# A minibinder at the tryptophan patch of an OmpR/PhoB-type domain

A tryptophan marks this site on a bacterial OmpR/PhoB-type domain-containing protein. Around it lie an aspartate-rich loop and a helix bearing valines and arginines. The binder is a 67-residue helical miniprotein. Every structure and binding outcome here is computed, and none is measured.

Target: MAQETSLQLADLRLDLIRRRVERGSQRIDLTAKEFALLEMLLRRQGEVLPKSLIASQVWDMNFDSDTNVIEVAIRRLRLKIDDDFPNKLIHTVRGMGYVLEERQA

Starting binder: SSDFVRRFEEVLNSDEFDPEFKKLLRELYELAKKSRDNPENFRIYVAFLREFIEDEIELLRRRRRRQ

Predicted starting complex, target first:
Amino acid sequence: MAQETSLQLADLRLDLIRRRVERGSQRIDLTAKEFALLEMLLRRQGEVLPKSLIASQVWDMNFDSDTNVIEVAIRRLRLKIDDDFPNKLIHTVRGMGYVLEERQA
Amino acid sequence: SSDFVRRFEEVLNSDEFDPEFKKLLRELYELAKKSRDNPENFRIYVAFLREFIEDEIELLRRRRRRQ
């Protein structure tokens, strides 16, 4: 069947069927919530996503909830998919939120 | 629960977990403490703390099975 089976940006690939994540040749082990967060970022790549939207979509939180916890969740995801790689894909847009996109060095 | 607190302490005292992950756990713990007077926020931080611990323990078990 011709269904979408993966999402990608640069050398980052998310396999929707096997629920696997790779960056370059390296397999990245993500938790279920980290996978859901990365999937949201990939599906909406290039779009700056507010913390409240991330909280509501991935963690089913109310929009008026304290979203400082989302900063910690993004930091955890960065540890796995960005920190060890020279080309960073997760970017903070101060006062607005987070975006997954490829940028020139 | 006392089982959750025991697991939290075990993770922090174990050398098997990434020091940067432990820093994130301590940050969540401090956020929970600061939010004790706000029950909704307190529940959110405790839920994230529990989720982070349980998920990371499961990832460690997967790695051991592959070795």

Edits always refer to the binder, and the parent is the best design so far.

## Helix 3 and the target's W59 patch

Trial 1 makes E27->K in helix 2 and E40->R in helix 3, replacing glutamates that have no lasting contact with the target. Grafting the pair onto the parent is predicted to loosen its grip sharply. The variant cannot be placed reliably, so contacts offer no explanation. The large shift toward positive charge may suit the target's arginines poorly.

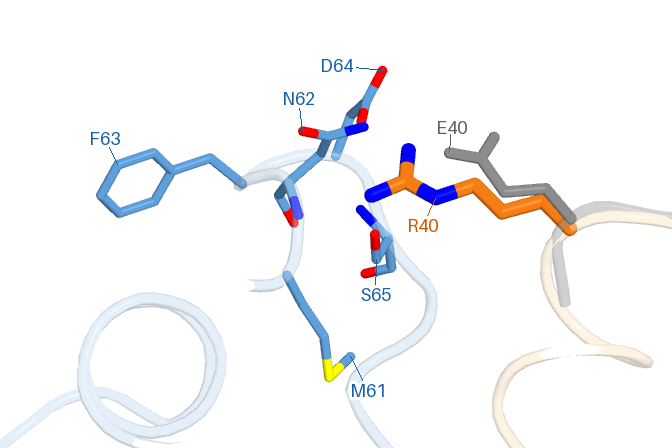
E40->R near target M61 to S65, with the variant laid onto the parent's pose (old side chain gray, new one orange, target residues blue). In every panel, a dashed line is a polar contact in that particular model; a bond that most other predictions lack is treated as absent in the text.

Trial 2 combines N41->S, F48->M, D55->M and R63->P. N41 touches target D66, F48 lies against target W59, M61 and V69, D55 meets target T31, and R63 forms a salt bridge with target D29. The change is predicted to hurt binding badly, and no dependable pose emerges. Losing an aromatic ring from a hydrophobic patch and putting proline in a helix are both plausible causes.

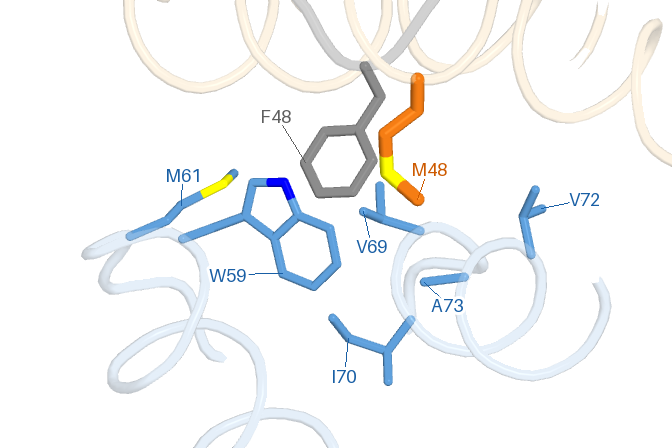
F48->M among target W59, M61, V69 and A73.

Trial 3 is A47->R, at an alanine that does not engage the target. The variant is predicted to bind more strongly and becomes the parent. R47 hydrogen-bonds to the backbone of target W59 and rests against M61. Its long side chain likely helps by reaching a backbone carbonyl beyond alanine's range.

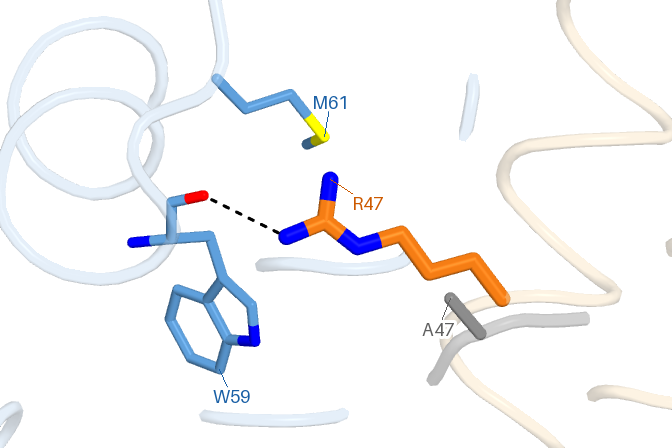
A47->R beside target W59 and M61.

Trial 4, L59->A, shortens a leucine that sits against target D29, L30 and T31. Swapped into the parent, it severely impairs predicted binding. A59 loses those contacts, and binder R62 loses its hydrogen bond to the backbone of target L30. The leucine's bulk seems to seat this end of helix 3.

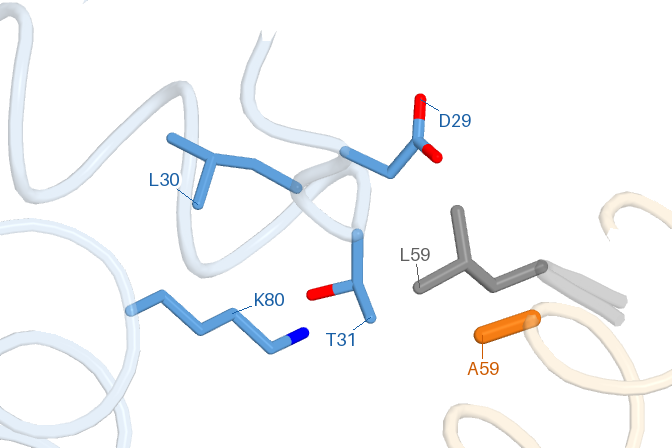
L59->A beside target D29, L30 and T31.

## Helix 2 and the target's basic face

Trial 5, F21->K, replaces a ring that leans on target R76. Carrying it, the binder forms a modelled interaction far weaker than the parent's. K21 sits near target K80, and binder R47 now approaches target K33. Lost packing and repulsion between positive charges are the likely costs.

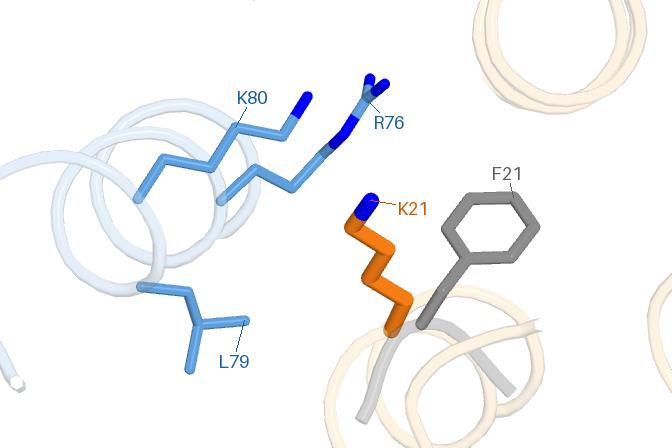
F21->K near target R76, L79 and K80.

Trial 6 makes L24->Y, N41->K, E51->D and R66->M. L24 touches target R75 and R76, N41 contacts target D66 and T67, E51 hydrogen-bonds to target W59, and R66 pairs with target D29 close to R27. Introduce all four and predicted binding declines. Y24 keeps the leucine's contacts and adds V72, K41 touches D66, D51 only grazes K33 and W59, and M66 disengages. Lost polar bonds may outweigh the added packing, though no edit is isolated.

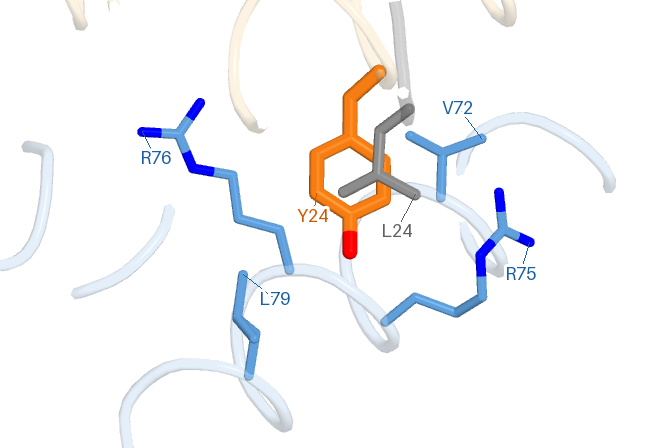
L24->Y facing target V72, R75 and R76.

Trial 7 pairs L24->D with I44->G. L24 lies against target R75 and R76, and I44 against target T67 and V69. Grafting both onto the parent improves its predicted grip, and both are carried forward. D24 forms salt bridges with the arginines and touches V72, while G44 just brushes M61 and F63. Binder E27, L28 and L31 gain contacts with target V72, V69 and N68, respectively. Charge pairing is an attractive explanation, but removing the isoleucine may also let the binder settle differently.

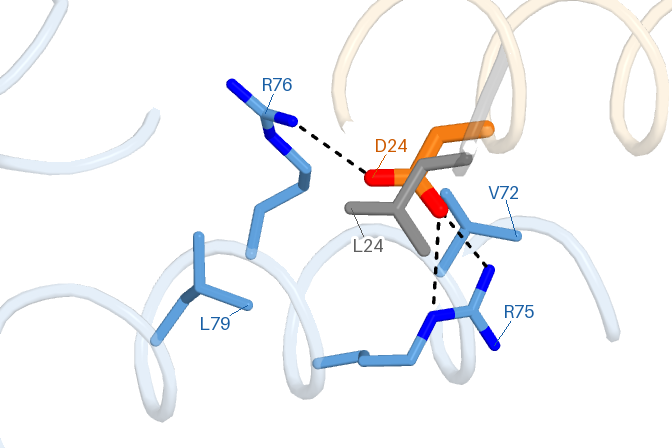
L24->D facing target V72, R75 and R76.

## The edges of the interface

Trial 8 makes E16->D, in a loop, and E40->R. Neither glutamate holds the target. The change is predicted to be neutral for binding, and the parent stays. Neither new side chain makes contact, though binder N38 gains a hydrogen bond to target D64. Tolerance of R40 here casts suspicion on E27->K in trial 1, although the parent has since changed.

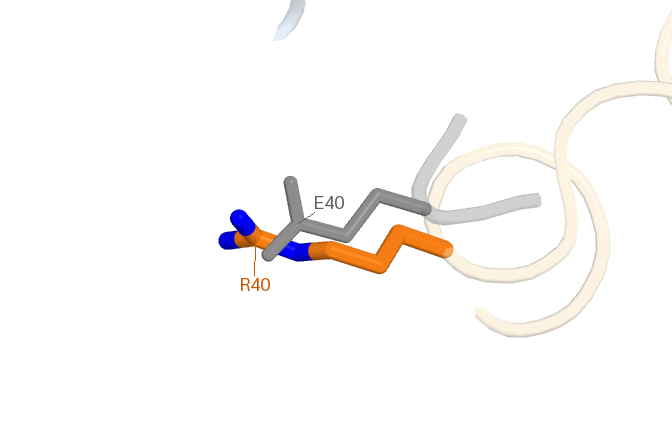
E40->R, with no target residue near enough to draw.

Trial 9, P19->E, alters a helix 2 proline that stands clear of the target. The variant is expected to bind about as strongly and is not kept. E19 also stays clear, which likely explains the indifference.

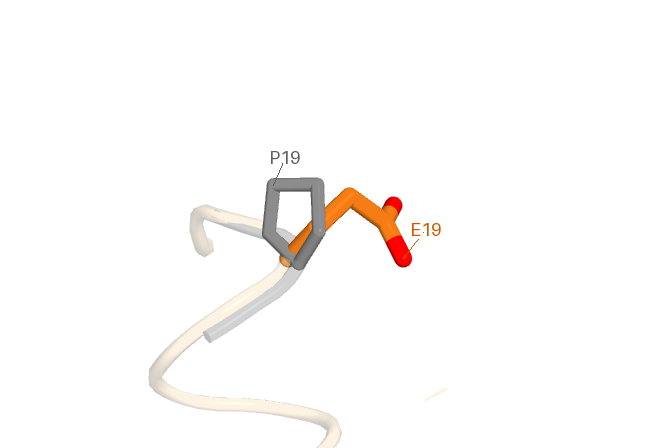
P19->E, with no target residue near enough to draw.

Trial 10 combines L28->V and R63->Q. L28 touches target V69 and V72, and R63 pairs with target D29. Swapped into the parent, these edits do not appreciably alter predicted binding and are set aside. V28 keeps only V72, while Q63 hydrogen-bonds to D29. A neutral donor appears sufficient for that aspartate.

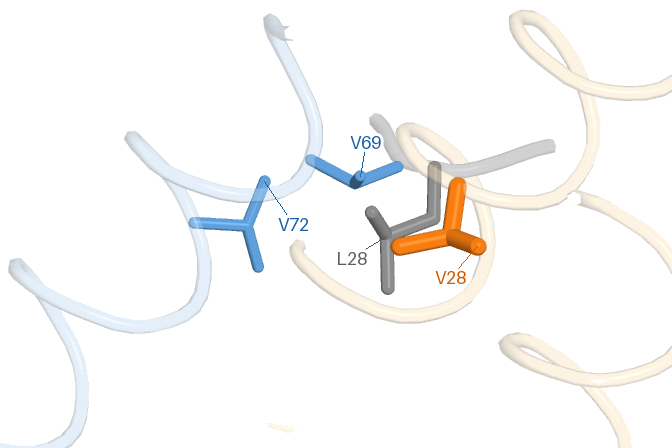
L28->V beside target V69 and V72.

Trial 11 makes N41->Y, R47->M, F52->Y and R63->K. N41 hydrogen-bonds to target S65, and R47 to the backbone of target W59 and D60. F52 rests on target R76, and R63 pairs with target D29. Carrying these edits, the binder's predicted interaction is far weaker than the parent's. Y41 touches D64 and Y52 retains R76, but M47 and K63 lose contact. Methionine cannot replace arginine's hydrogen bonds, a plausible contributor given trial 3.

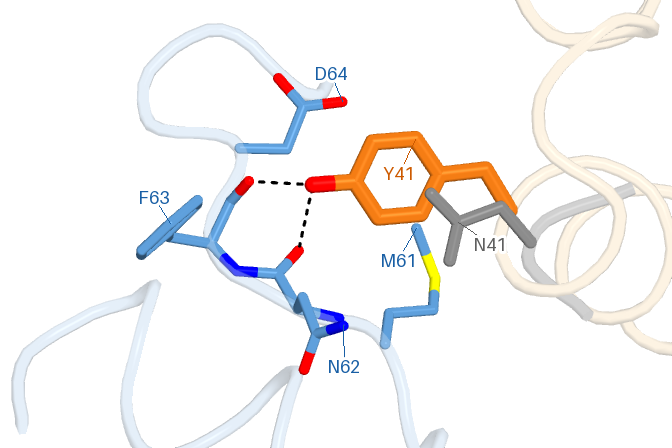
N41->Y near target M61 to D64, with the parent laid onto the new pose.

Trial 12 pairs N41->D with R63->Q, at the residues bonded to target S65 and D29, respectively. Introduce both and there is no real shift in predicted binding, so the parent stands. D41 skims F63 and D64, and Q63 again hydrogen-bonds to D29. Neither original side chain seems essential.

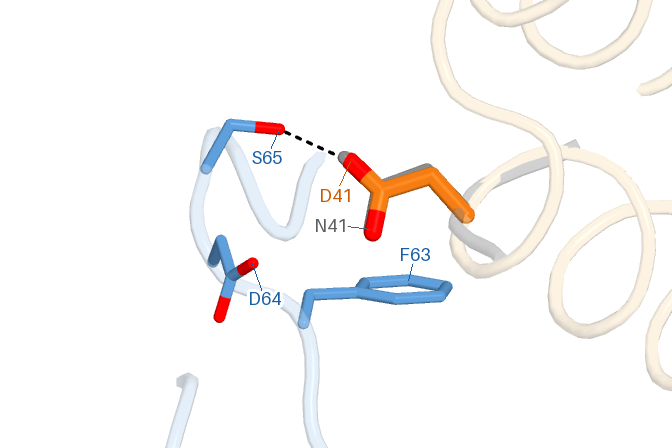
N41->D beside target F63, D64 and S65.

## Target V69 and the neighboring loop

Trial 13 makes L28->H and N41->D. L28 contacts target V69 and V72, and N41 bonds to target S65. Grafting these onto the parent greatly loosens its predicted grip. H28 still meets the valines and D41 touches F63, but binder F21, E27 and L31 lose packing contacts. Since trial 12 tolerates D41, the likelier cause is a polar ring on a hydrophobic surface.

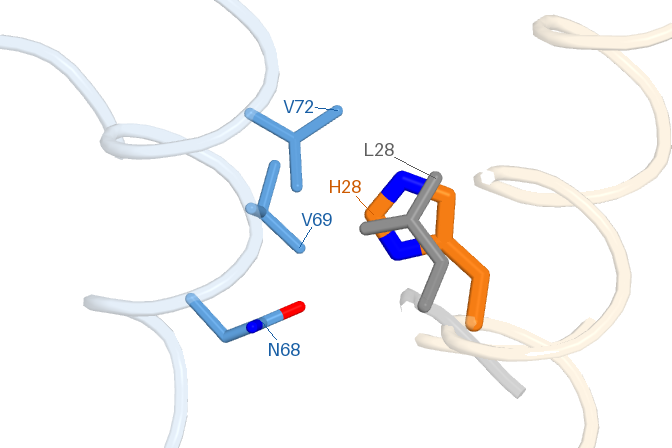
L28->H near target N68, V69 and V72.

Trial 14 tests L28->V alone, at the leucine spanning target V69 and V72. The change is neutral for predicted binding and is not kept. V28 touches only V72, suggesting that nonpolar character matters more here than reach.

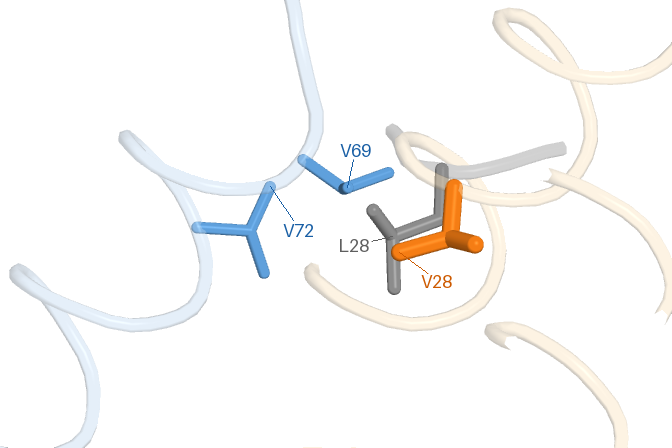
L28->V alone, beside target V69 and V72.

Trial 15 isolates N41->D, at the asparagine bonded to target S65. The variant is predicted to bind about as strongly, leaving the parent in place. D41 keeps that bond and adds one to the backbone of D64, perhaps offset by the loop's negative charge. This further implicates H28 in trial 13.

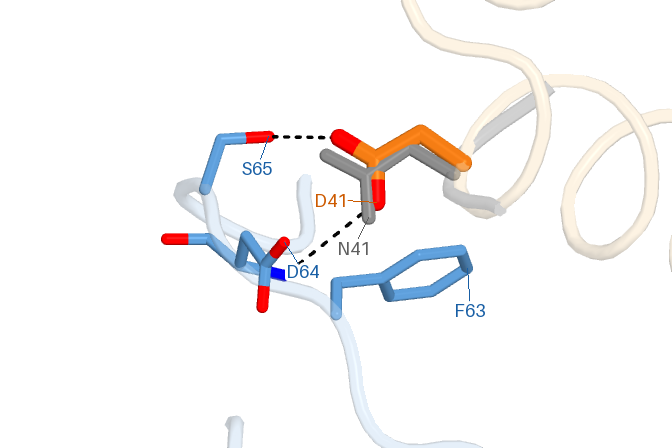
N41->D alone, beside target F63, D64 and S65.

Trial 16 combines L28->M, R47->G, E51->K and L59->I. L28 meets target V69 and V72, R47 bonds to the backbone of target W59 and D60, E51 grazes target K33 and W59, and L59 touches target D29 and T31. Swapped into the parent, the set drastically impairs predicted binding. With no trustworthy pose, the cause is uncertain. Losing R47 and placing a lysine near target K33 are both candidates.

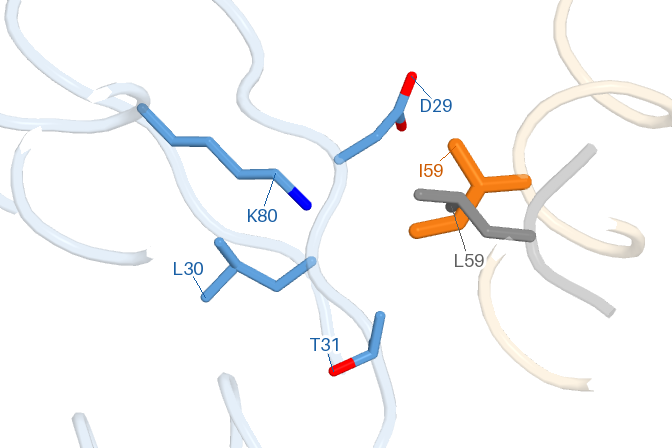
L59->I beside target D29, L30 and T31.

Trial 17, F48->V, shrinks the residue nestled among target W59, M61 and V69. Carrying it, the binder forms a weaker predicted interaction than the parent does. V48 keeps the same neighbors, but binder F52 moves from target R76 to W59, and binder L31 loses target V69. Valine probably underfills the patch.

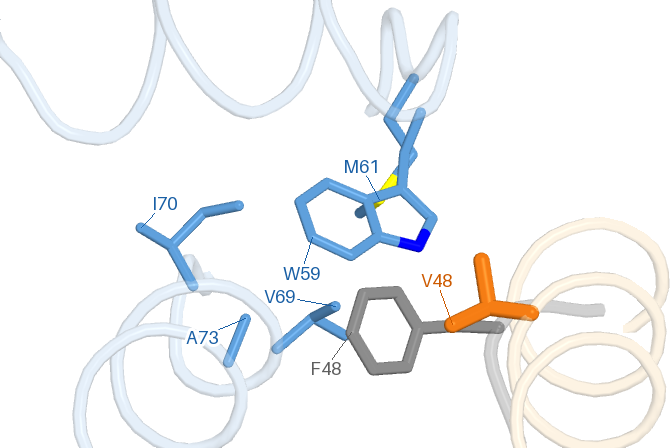
F48->V among target W59, M61, V69 and A73.

Trial 18, L31->M, changes a helix 2 leucine touching target N68 and V69. Introduce it and predicted binding hardly shifts, so the parent remains. M31 keeps the same contacts, as expected of a similarly sized hydrophobic side chain.

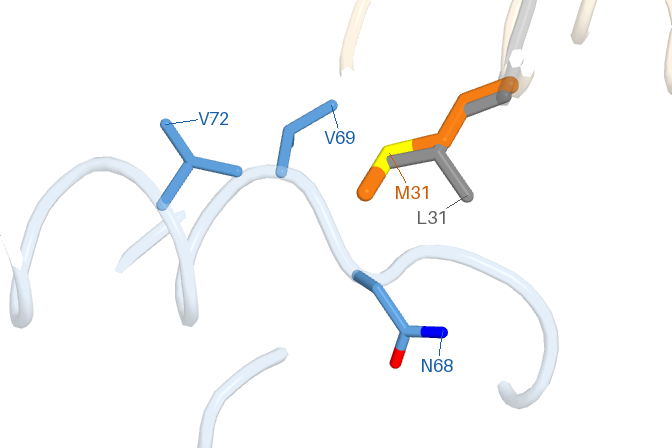
L31->M near target N68, V69 and V72.

Trial 19 makes E40->R, N41->D, Y45->A and R63->Q. E40 has no target partner, N41 bonds to target S65, Y45 touches target F63 and V69 and bonds to the D66 backbone, and R63 pairs with target D29. Grafting all four onto the parent improves its predicted grip, and they are kept. R40 now touches N62 and forms a salt bridge with D64. D41 hydrogen-bonds to S65 and the D64 backbone, despite the like charge, and binder N38 also bonds to D64. A45 only brushes F63, and Q63 bonds to D29. Removing the tyrosine may let the target loop approach, but Y45->A is never tested alone.

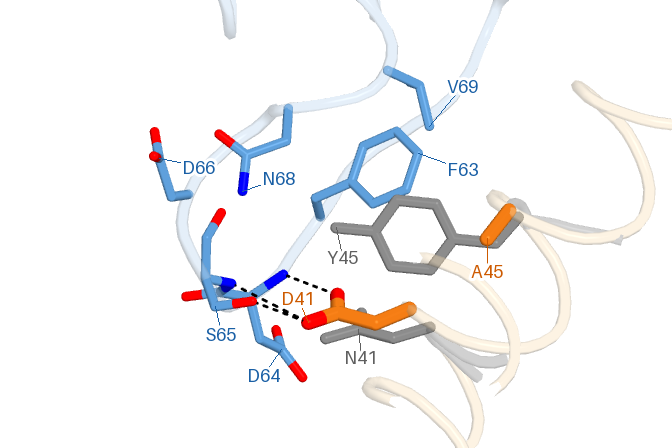
N41->D and Y45->A near target F63 to D66, N68 and V69.

## What this target wants

The trial 19 design is the best overall, with a confidently modelled interface and far better predicted binding than the start. It carries L24->D, E40->R, N41->D, I44->G, Y45->A, A47->R and R63->Q.

Final binder: SSDFVRRFEEVLNSDEFDPEFKKDLRELYELAKKSRDNPRDFRGAVRFLREFIEDEIELLRRQRRRQ

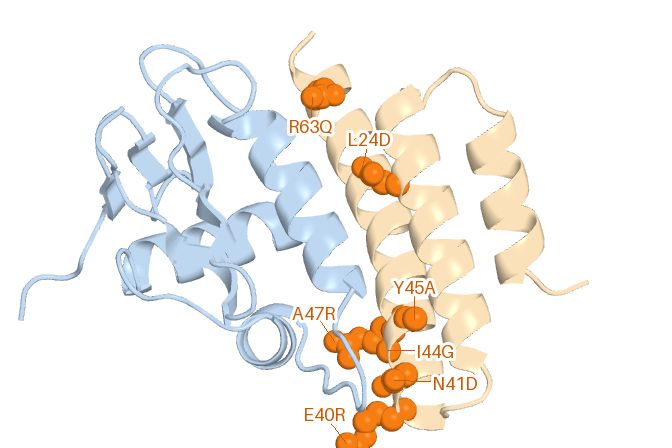
The final complex, with the target pale blue, the binder pale orange and side chains that differ from the start as orange spheres.

The predictions favor substantial hydrophobic side chains on the binder: F48 against target W59, M61 and V69, L59 against target D29 and T31, and F21 against target R76. Binder positions 28 and 31 suit aliphatic residues beside the target's valines, with some freedom of shape.

Among polar contacts, the clearest predicted gain is binder R47 reaching the target backbone near W59. Binder D24 and E27 complement target R75 and R76, R40 and D41 engage the target's D64 loop, and either arginine or glutamine at binder position 63 serves target D29. D24, R40, D41 and the small residues at 44 and 45 are favored only as parts of combined edits.

The predictions argue against shrinking binder F48 or L59, giving up R47, placing histidine at 28, or bringing positive charge toward the target's basic face.